Designing a minibinder against plant SAR1A

How can a small protein grip a surface that mixes an exposed strand, greasy side chains and charges of both signs? The strand's backbone needs hydrogen-bond partners, the nonpolar groups need cover, and any charge taken out of water needs compensation. This is the problem posed by the flowering-plant GTP-binding protein SAR1A. All structures and effects on binding here are a model's presumably reasonable guesses, and none has been measured.

The target sequence: MLDAVVYLVDAYDKERFAESKKELDALLSDDSLATVPFLILGNKIDIPYAASEEELRYRMGLSNFTTGKGKVSLSESNVRPLEVFMCSIVRKMGYGEGFKWMSQYIK

The starting binder, 82 residues long: EEEDELEIIIEEDEDGKFKLEVEFDFKKKKVKAKIRFFFLDDLSFEELEDFFEEMGEVLGFDKSDIKEIIKELKKKYKRFKR

The predicted pose of the binder on its target:
């Protein structure tokens, strides 16, 4: 059983959002991952006109799936932890905050 | 005594673009993860290395485990970048 999923999406390459959503949906519908926390990273925010966090949430179909960036008691809601963090791998920014959020659900 | 598991897969899609999947299970840490890059073509190995090092530091992985991931990733990345 996997304890965590980290899924990276190119926030600048908007033409691939549909394909990326299809691949992510396959993971989200996998029964073996039903309770596994998901960290979605929207990469390339260093490039002008890259999608905002809000646009990425909408285009990936995640607006109703995210569970909050603070610590949340999810056992009562029966909802897997899932959040979107924007990052720039080239500038080494953003993904550390995502990992910090995720760490509360791994250990 | 169970052995740590590490699997790295690079797949080419119909458009000639590459996706990276890294899956690992560190038994002593009770942590398993799947990491999927939908856009490997645009990343240098240094950038991937830095990403995995930060992941390991923040999630609390042993540096030796992270070095093993990076070592195996380098082998696959070199074969991919011909």
């Amino acid at each position: 059983m996997l304890d965590a999923v980290v899924y990276l999406v190119d926030a600048y390459d908007k033409e691939r959002f549909a394909e990326s959503k299809k691949e992510l949906d396959a993971l989200l519908s996998d029964d073996s991952l039903a309770t596994v926390p998901f960290l979605i990273l929207g990469n390339k925010i260093d490039i002008p006109y890259a999608a905002s966090e809000e646009e990425l949430r909408y285009r990936m179909g995640l607006s109703n799936f995210t569970t909050g960036k603070g610590k949340v008691s999810l056992s009562e809601s029966n909802v897997r932890p899932l959040e979107v963090f924007m990052c720039s791998i080239v500038r080494k920014m953003g993904y550390g905050e995502g990992f910090k959020w995720m760490s509360q659900y791994i250990k | 005594e169970e052995e740590d598991e590490l699997e790295i897969i690079i797949e080419e899609d119909e458009d000639g673009k590459f996706k990276l999947e890294v899956e690992f299970d560190f038994k002593k840490k009770k942590v398993k993860a799947k990491i999927r890059f939908f856009f490997l073509d645009d990343l240098s190995f240094e950038e991937l290395e830095d990403f995995f090092e930060e992941m390991g530091e923040v999630l609390g992985f042993d540096k030796s485990d992270i070095k093993e991931i990076i070592k195996e990733l380098k082998k696959k990345y070199k074969r991919f970048k011909r």

At the start, the binder's third strand pairs with the target strand from Ala4 to Leu8, and its first helix lies against target Tyr95 and Phe99. Each mutant is made from the best design so far and compared with it. Residues belong to the binder unless marked as the target's.

What does Met55Phe, in the first helix, do?

Prediction: The modelled interaction is essentially unchanged, and Met55 stays. Methionine touches target Phe99, and the ring reaches target Val6 as well. Either nonpolar side chain apparently serves here.

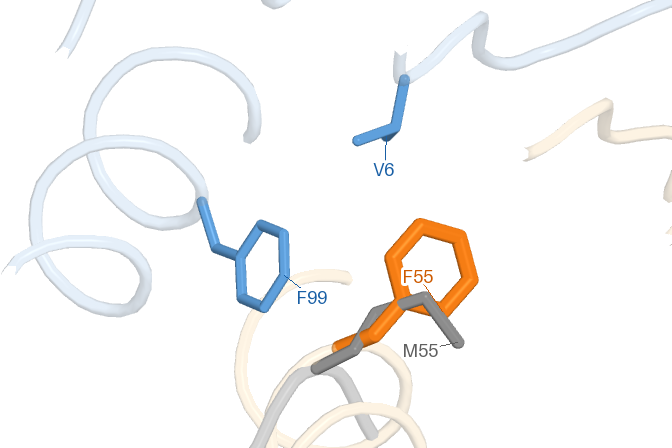
Met55Phe beside target Val6 and Phe99, with the old side chain gray, the new one orange and target residues blue. In every panel, a dashed line is a polar contact in that particular model; the text follows the consensus of the predictions, so the two can differ.

How do Glu47Ile and Val58Trp, both in that helix, fare together?

Prediction: Predicted affinity decreases. Position 47 trades target Val90 for Ile89. Valine at 58 touches target Phe99 and Lys100, whereas tryptophan keeps only Lys100, and Leu59 also loses Phe99. The indole may be too bulky, but either edit could be responsible.

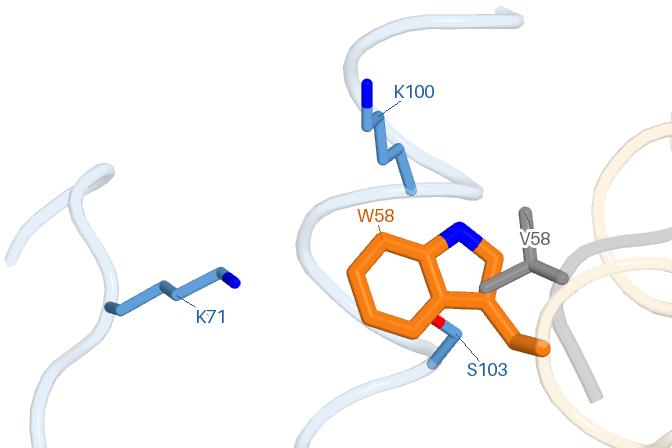
Val58Trp with target Lys71, Lys100 and Ser103.

Does Ile35Val, in the third strand, matter?

Prediction: The mutant is level by the score and is not kept. Both side chains contact target Val6, and both are β-branched and suit a strand, so the extra carbon seems dispensable.

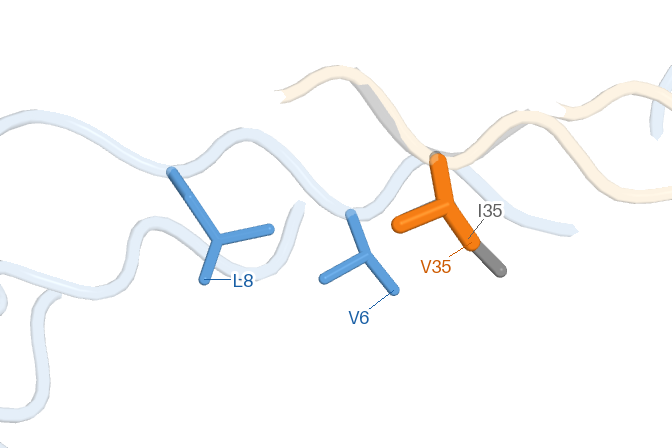
Ile35Val with target Val6 and Leu8.

What follows from Leu40Met in the third strand, combined with Met55Leu in the helix?

Prediction: The modelled interaction gets stronger, and both edits are carried forward. Leu40 has no steady contact, but Met40 nestles among target Tyr7, Val9, Arg16, Glu19 and Ser20, with backbone hydrogen bonds to target Leu8 and Asp10. Leu55 still touches target Phe99. The pose shifts, and Lys34 gives up its backbone pairing with target Ala4 and Val6. Flexible, uncharged methionine plausibly suits this partly polar niche, although neither edit is tested alone.

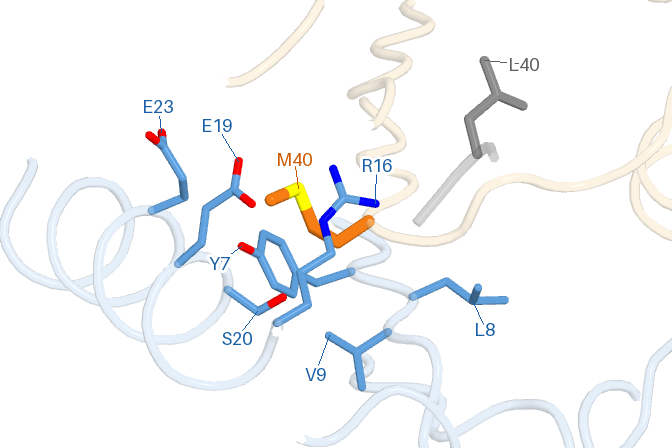
Leu40Met with target Tyr7, Val9, Arg16, Glu19 and Ser20.

What about Leu43Phe, in the loop before the helix, with Glu47Gln?

Prediction: This mutant underperforms in silico. Position 43 touches target Ile89 with either side chain, while position 47 goes from contacting target Ile89 and Val90 to Val90 alone. Thinner coverage of this nonpolar pair may matter, but the two edits are confounded.

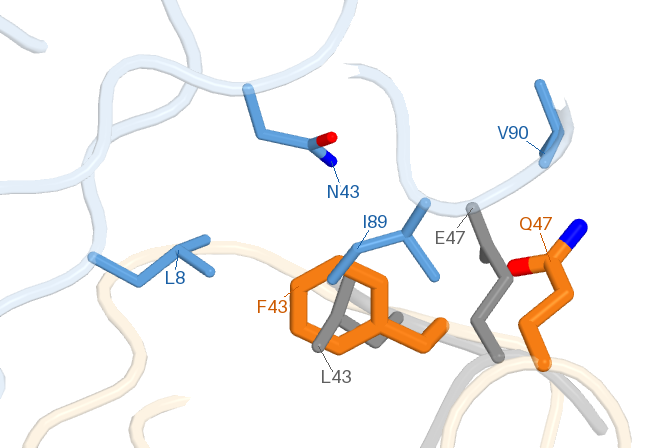
Leu43Phe and Glu47Gln with target Leu8, Asn43, Ile89 and Val90.

How does the third strand take Lys34Arg and Phe37Trp?

Prediction: The result is a poorer predicted binder. Lys34 touches target Leu2 and hydrogen-bonds to target Asp3. Arg34 forms a salt bridge with that aspartate and pairs with target Ala4 and Val6, as position 34 did at the start. Position 37 moves from target Val6 to Leu8 and Ile89. The pose shifts and contacts with target Arg16 are lost, so the new bridge may come at the cost of a better alignment.

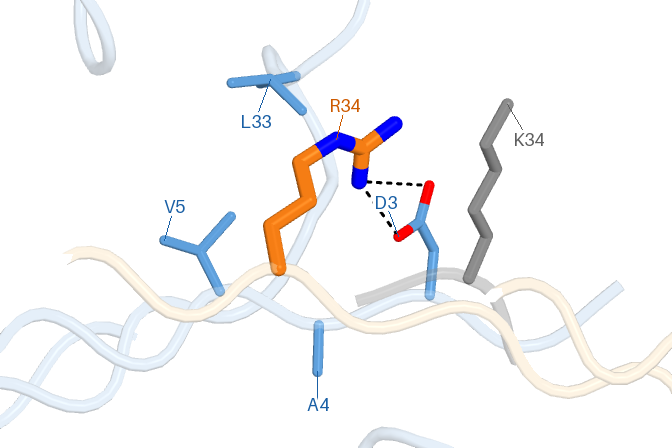
Lys34Arg with target Asp3, Ala4, Val5 and Leu33.

What happens with Met40Lys in the strand and Leu55Asn in the helix?

Prediction: Predicted affinity decreases sharply. Lys40 makes salt bridges with target Glu19 and Glu23 but lacks methionine's contacts with target Val9, Arg16 and Ser20. Asn55 keeps target Phe99 and adds Tyr95, placing an amide against aromatic rings. Both edits put polar groups where shedding water could be costly.

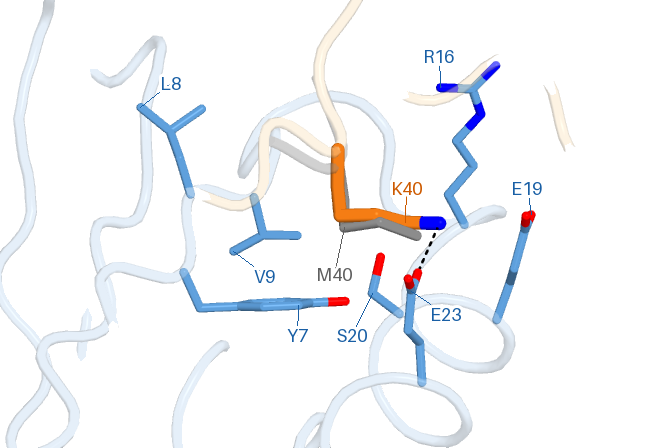
Met40Lys with target Tyr7, Arg16, Glu19 and Glu23.

What is the effect of Ala33Ile, where the third strand begins?

Prediction: The mutant is inferior by the score. Alanine sits against target Asp3, whereas isoleucine meets target Ala4 in a shifted pose, and Phe18 loses its backbone hydrogen bond to target Arg16. The larger side chain probably disturbs how the strands line up.

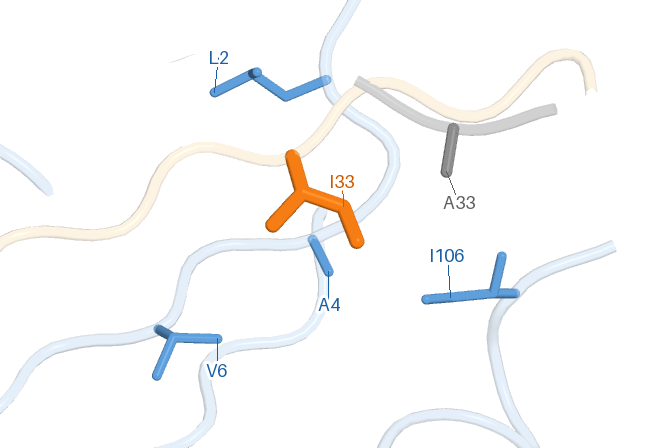
Ala33Ile with target Leu2, Ala4, Val6 and Ile106.

What does Met40Lys do by itself?

Prediction: The modelled interaction gets much weaker. A lone salt bridge to target Glu19 replaces methionine's broad packing and its backbone hydrogen bonds. This edit therefore suffices for a large loss without Leu55Asn, suggesting that the niche values filling over charge pairing.

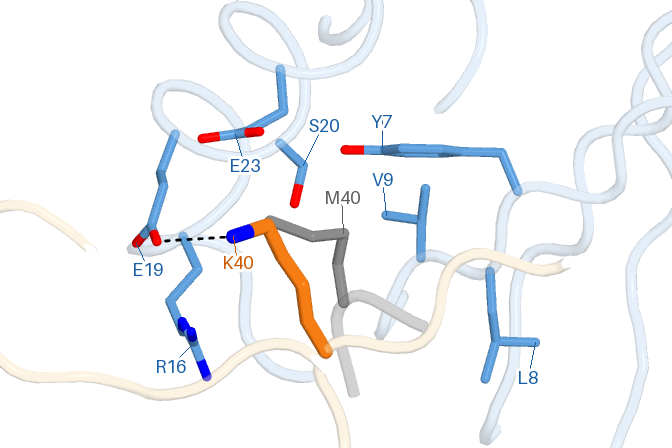
Met40Lys alone, with target Tyr7, Val9, Arg16 and Glu19.

And the charge reversal Lys19Glu, in the second strand?

Prediction: This is a far poorer predicted binder. Lys19 forms a salt bridge with target Glu23, while glutamate finds no lasting partner. The binder's Asp13 also loses its bridge to target Arg16. An acid facing target Glu19 and Glu23 is probably repelled.

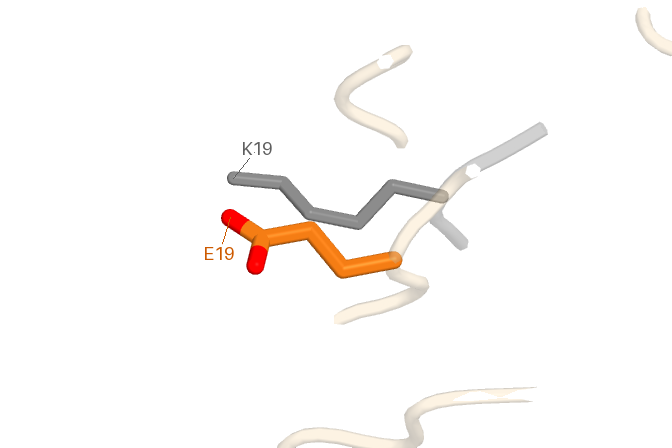
Lys19Glu, with no target residue near enough to be drawn.

How does Glu47Gln fare without Leu43Phe?

Prediction: Predicted affinity decreases. Glutamine keeps the contact with target Ile89 but loses target Val90. The side chains are nearly the same size and glutamate has no salt bridge here, so the contacts do not really explain the preference.

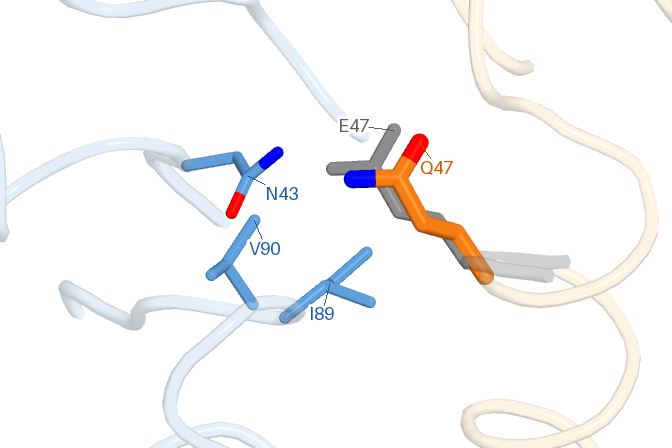
Glu47Gln with target Asn43, Ile89 and Val90.

What comes of Val58Ala, in the helix?

Prediction: It underperforms badly in silico. Alanine still touches target Phe99 but no longer reaches target Lys100, and the pose shifts. Valine's two methyl groups likely help seat the helix. The earlier tryptophan mutant, though it carries a second edit, is consistent with a preference for moderate size.

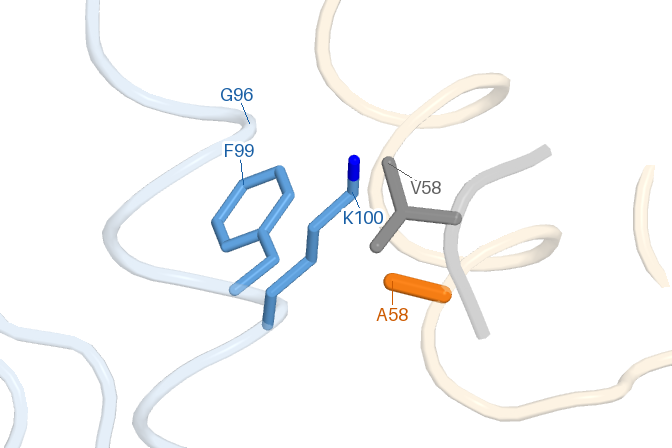
Val58Ala with target Gly96, Phe99 and Lys100.

What does Phe38Val do in the third strand?

Prediction: The mutant outperforms in silico and becomes the best design so far. Phenylalanine touches target Val5, Tyr7 and Leu27. Valine retains only Tyr7, along with the backbone hydrogen bonds to target Val6 and Leu8. Elsewhere, Lys19 settles against target Glu23 and Leu43 reaches target Leu8. A compact, strand-favoring residue may let its neighbors fit more closely.

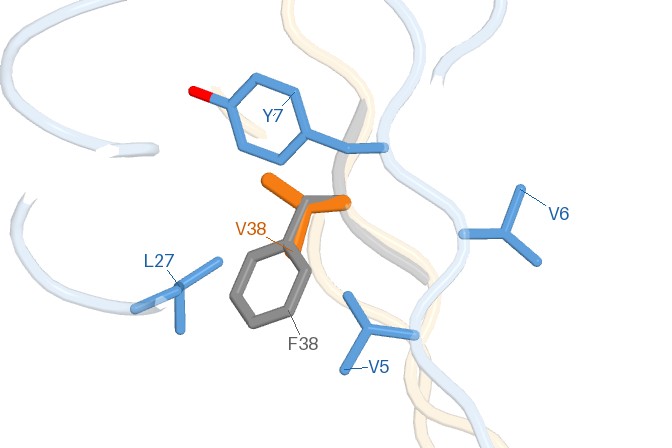
Phe38Val with target Val5, Val6, Tyr7 and Leu27.

How about Arg36Tyr in that strand, with Asp41Gly in the following loop?

Prediction: The modelled interaction gets weaker. Tyr36 preserves arginine's backbone pairing and contact with target Leu2, and adds target Val5 and Leu27. Gly41 only grazes the target, giving up aspartate's hydrogen bond to target Asn43 and salt bridge to target Lys44. Those polar losses may outweigh the added packing, though the edits are not separated.

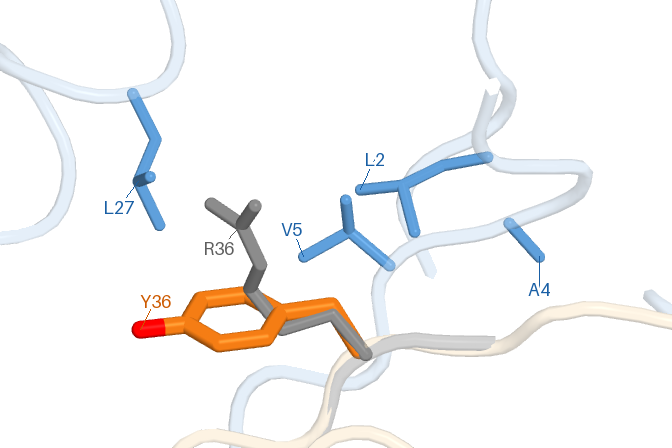
Arg36Tyr with target Leu2, Ala4, Val5 and Leu27.

What do the strand edits Ile35Gln and Val38Trp produce?

Prediction: The mutant is far inferior by the score. The pose shifts, and position 35 moves from target Ala4 to Val6. Trp38 merely brushes target Arg16 and Ser20, losing valine's backbone bonds and its contact with target Tyr7. Crowding at 38 would fit the advantage of valine over phenylalanine, but the polar glutamine may contribute too.

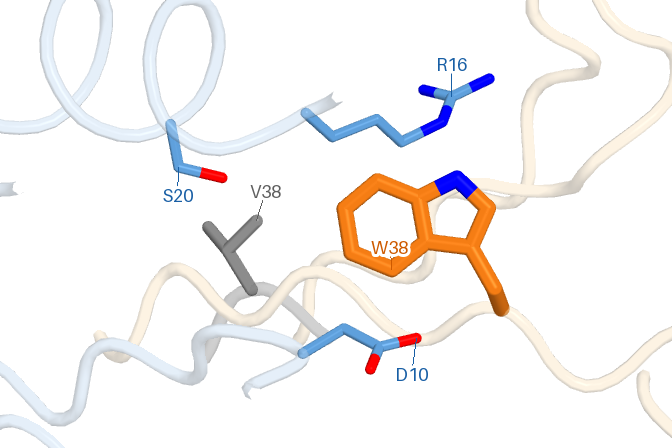
Val38Trp with target Asp10, Arg16 and Ser20.

What does Ala33Ile do now that Val38 is present?

Prediction: Predicted affinity again decreases. Alanine's contacts with target Asp3 and Ile106 give way to one with target Ala4, and the pose shifts. The same response in two backgrounds suggests that this position needs to stay small.

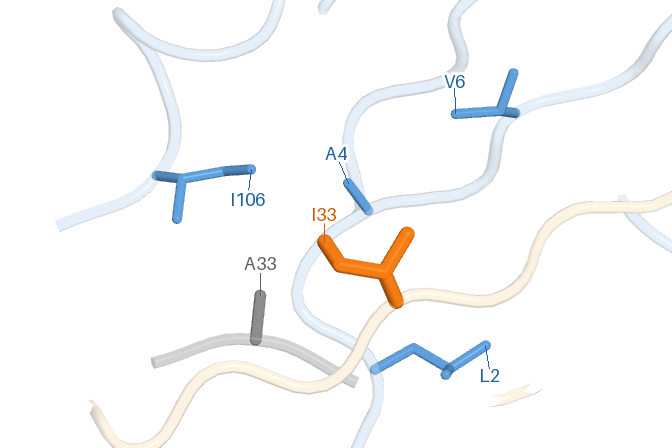
Ala33Ile in the Val38 design, with target Leu2, Ala4, Val6 and Ile106.

Does Lys28Arg, in a loop, make a difference?

Prediction: Predicted affinity holds steady, and Lys28 stays. Neither side chain makes a sustained contact with the target, and the charge is conserved.

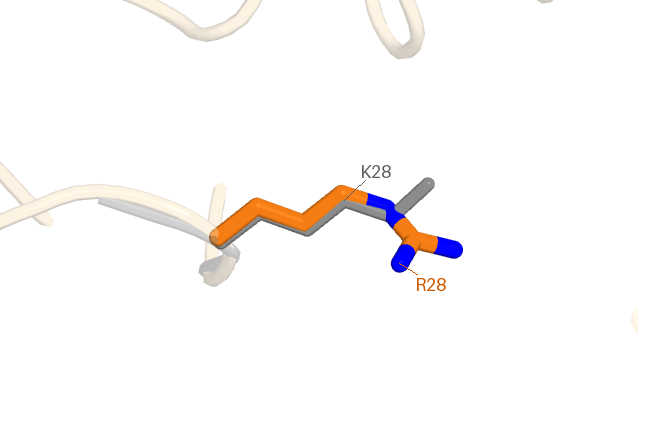
Lys28Arg, with no target residue close enough to be shown.

The best design overall carries Phe38Val, Leu40Met and Met55Leu. It is a far better predicted binder than the start, and its interface is modelled with confidence.

Its sequence: EEEDELEIIIEEDEDGKFKLEVEFDFKKKKVKAKIRFVFMDDLSFEELEDFFEELGEVLGFDKSDIKEIIKELKKKYKRFKR

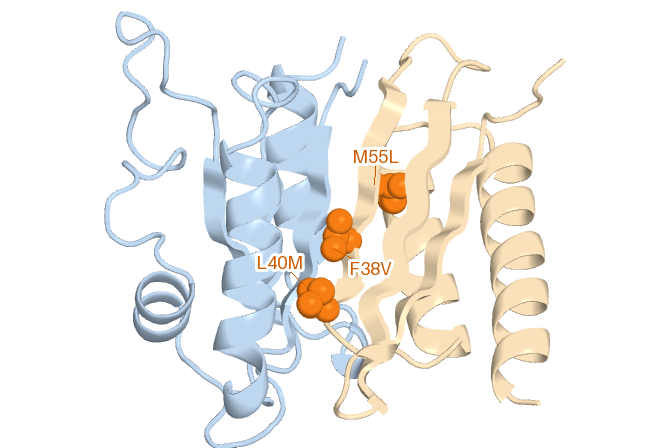
The final complex, with the target pale blue, the binder pale orange and side chains that differ from the start as orange spheres.

What, then, does this target want? The predictions favor a binder strand paired with target Ala4, Val6 and Leu8, with small alanine at 33, compact valine at 38 and flexible, uncharged methionine at 40. In the helix they favor nonpolar cover for target Phe99, supplied by Phe51, Leu55 and the medium-sized Val58, along with glutamate at 47. Around this core they favor a positive residue at 19 facing target Glu23, and possibly Asp41 beside target Asn43 and Lys44. They disfavor bulk at 33 and 38, lysine at 40, an acid at 19 and trimming 58 to alanine. In these models, an extra salt bridge or a larger ring is worth little if it unsettles the paired strands.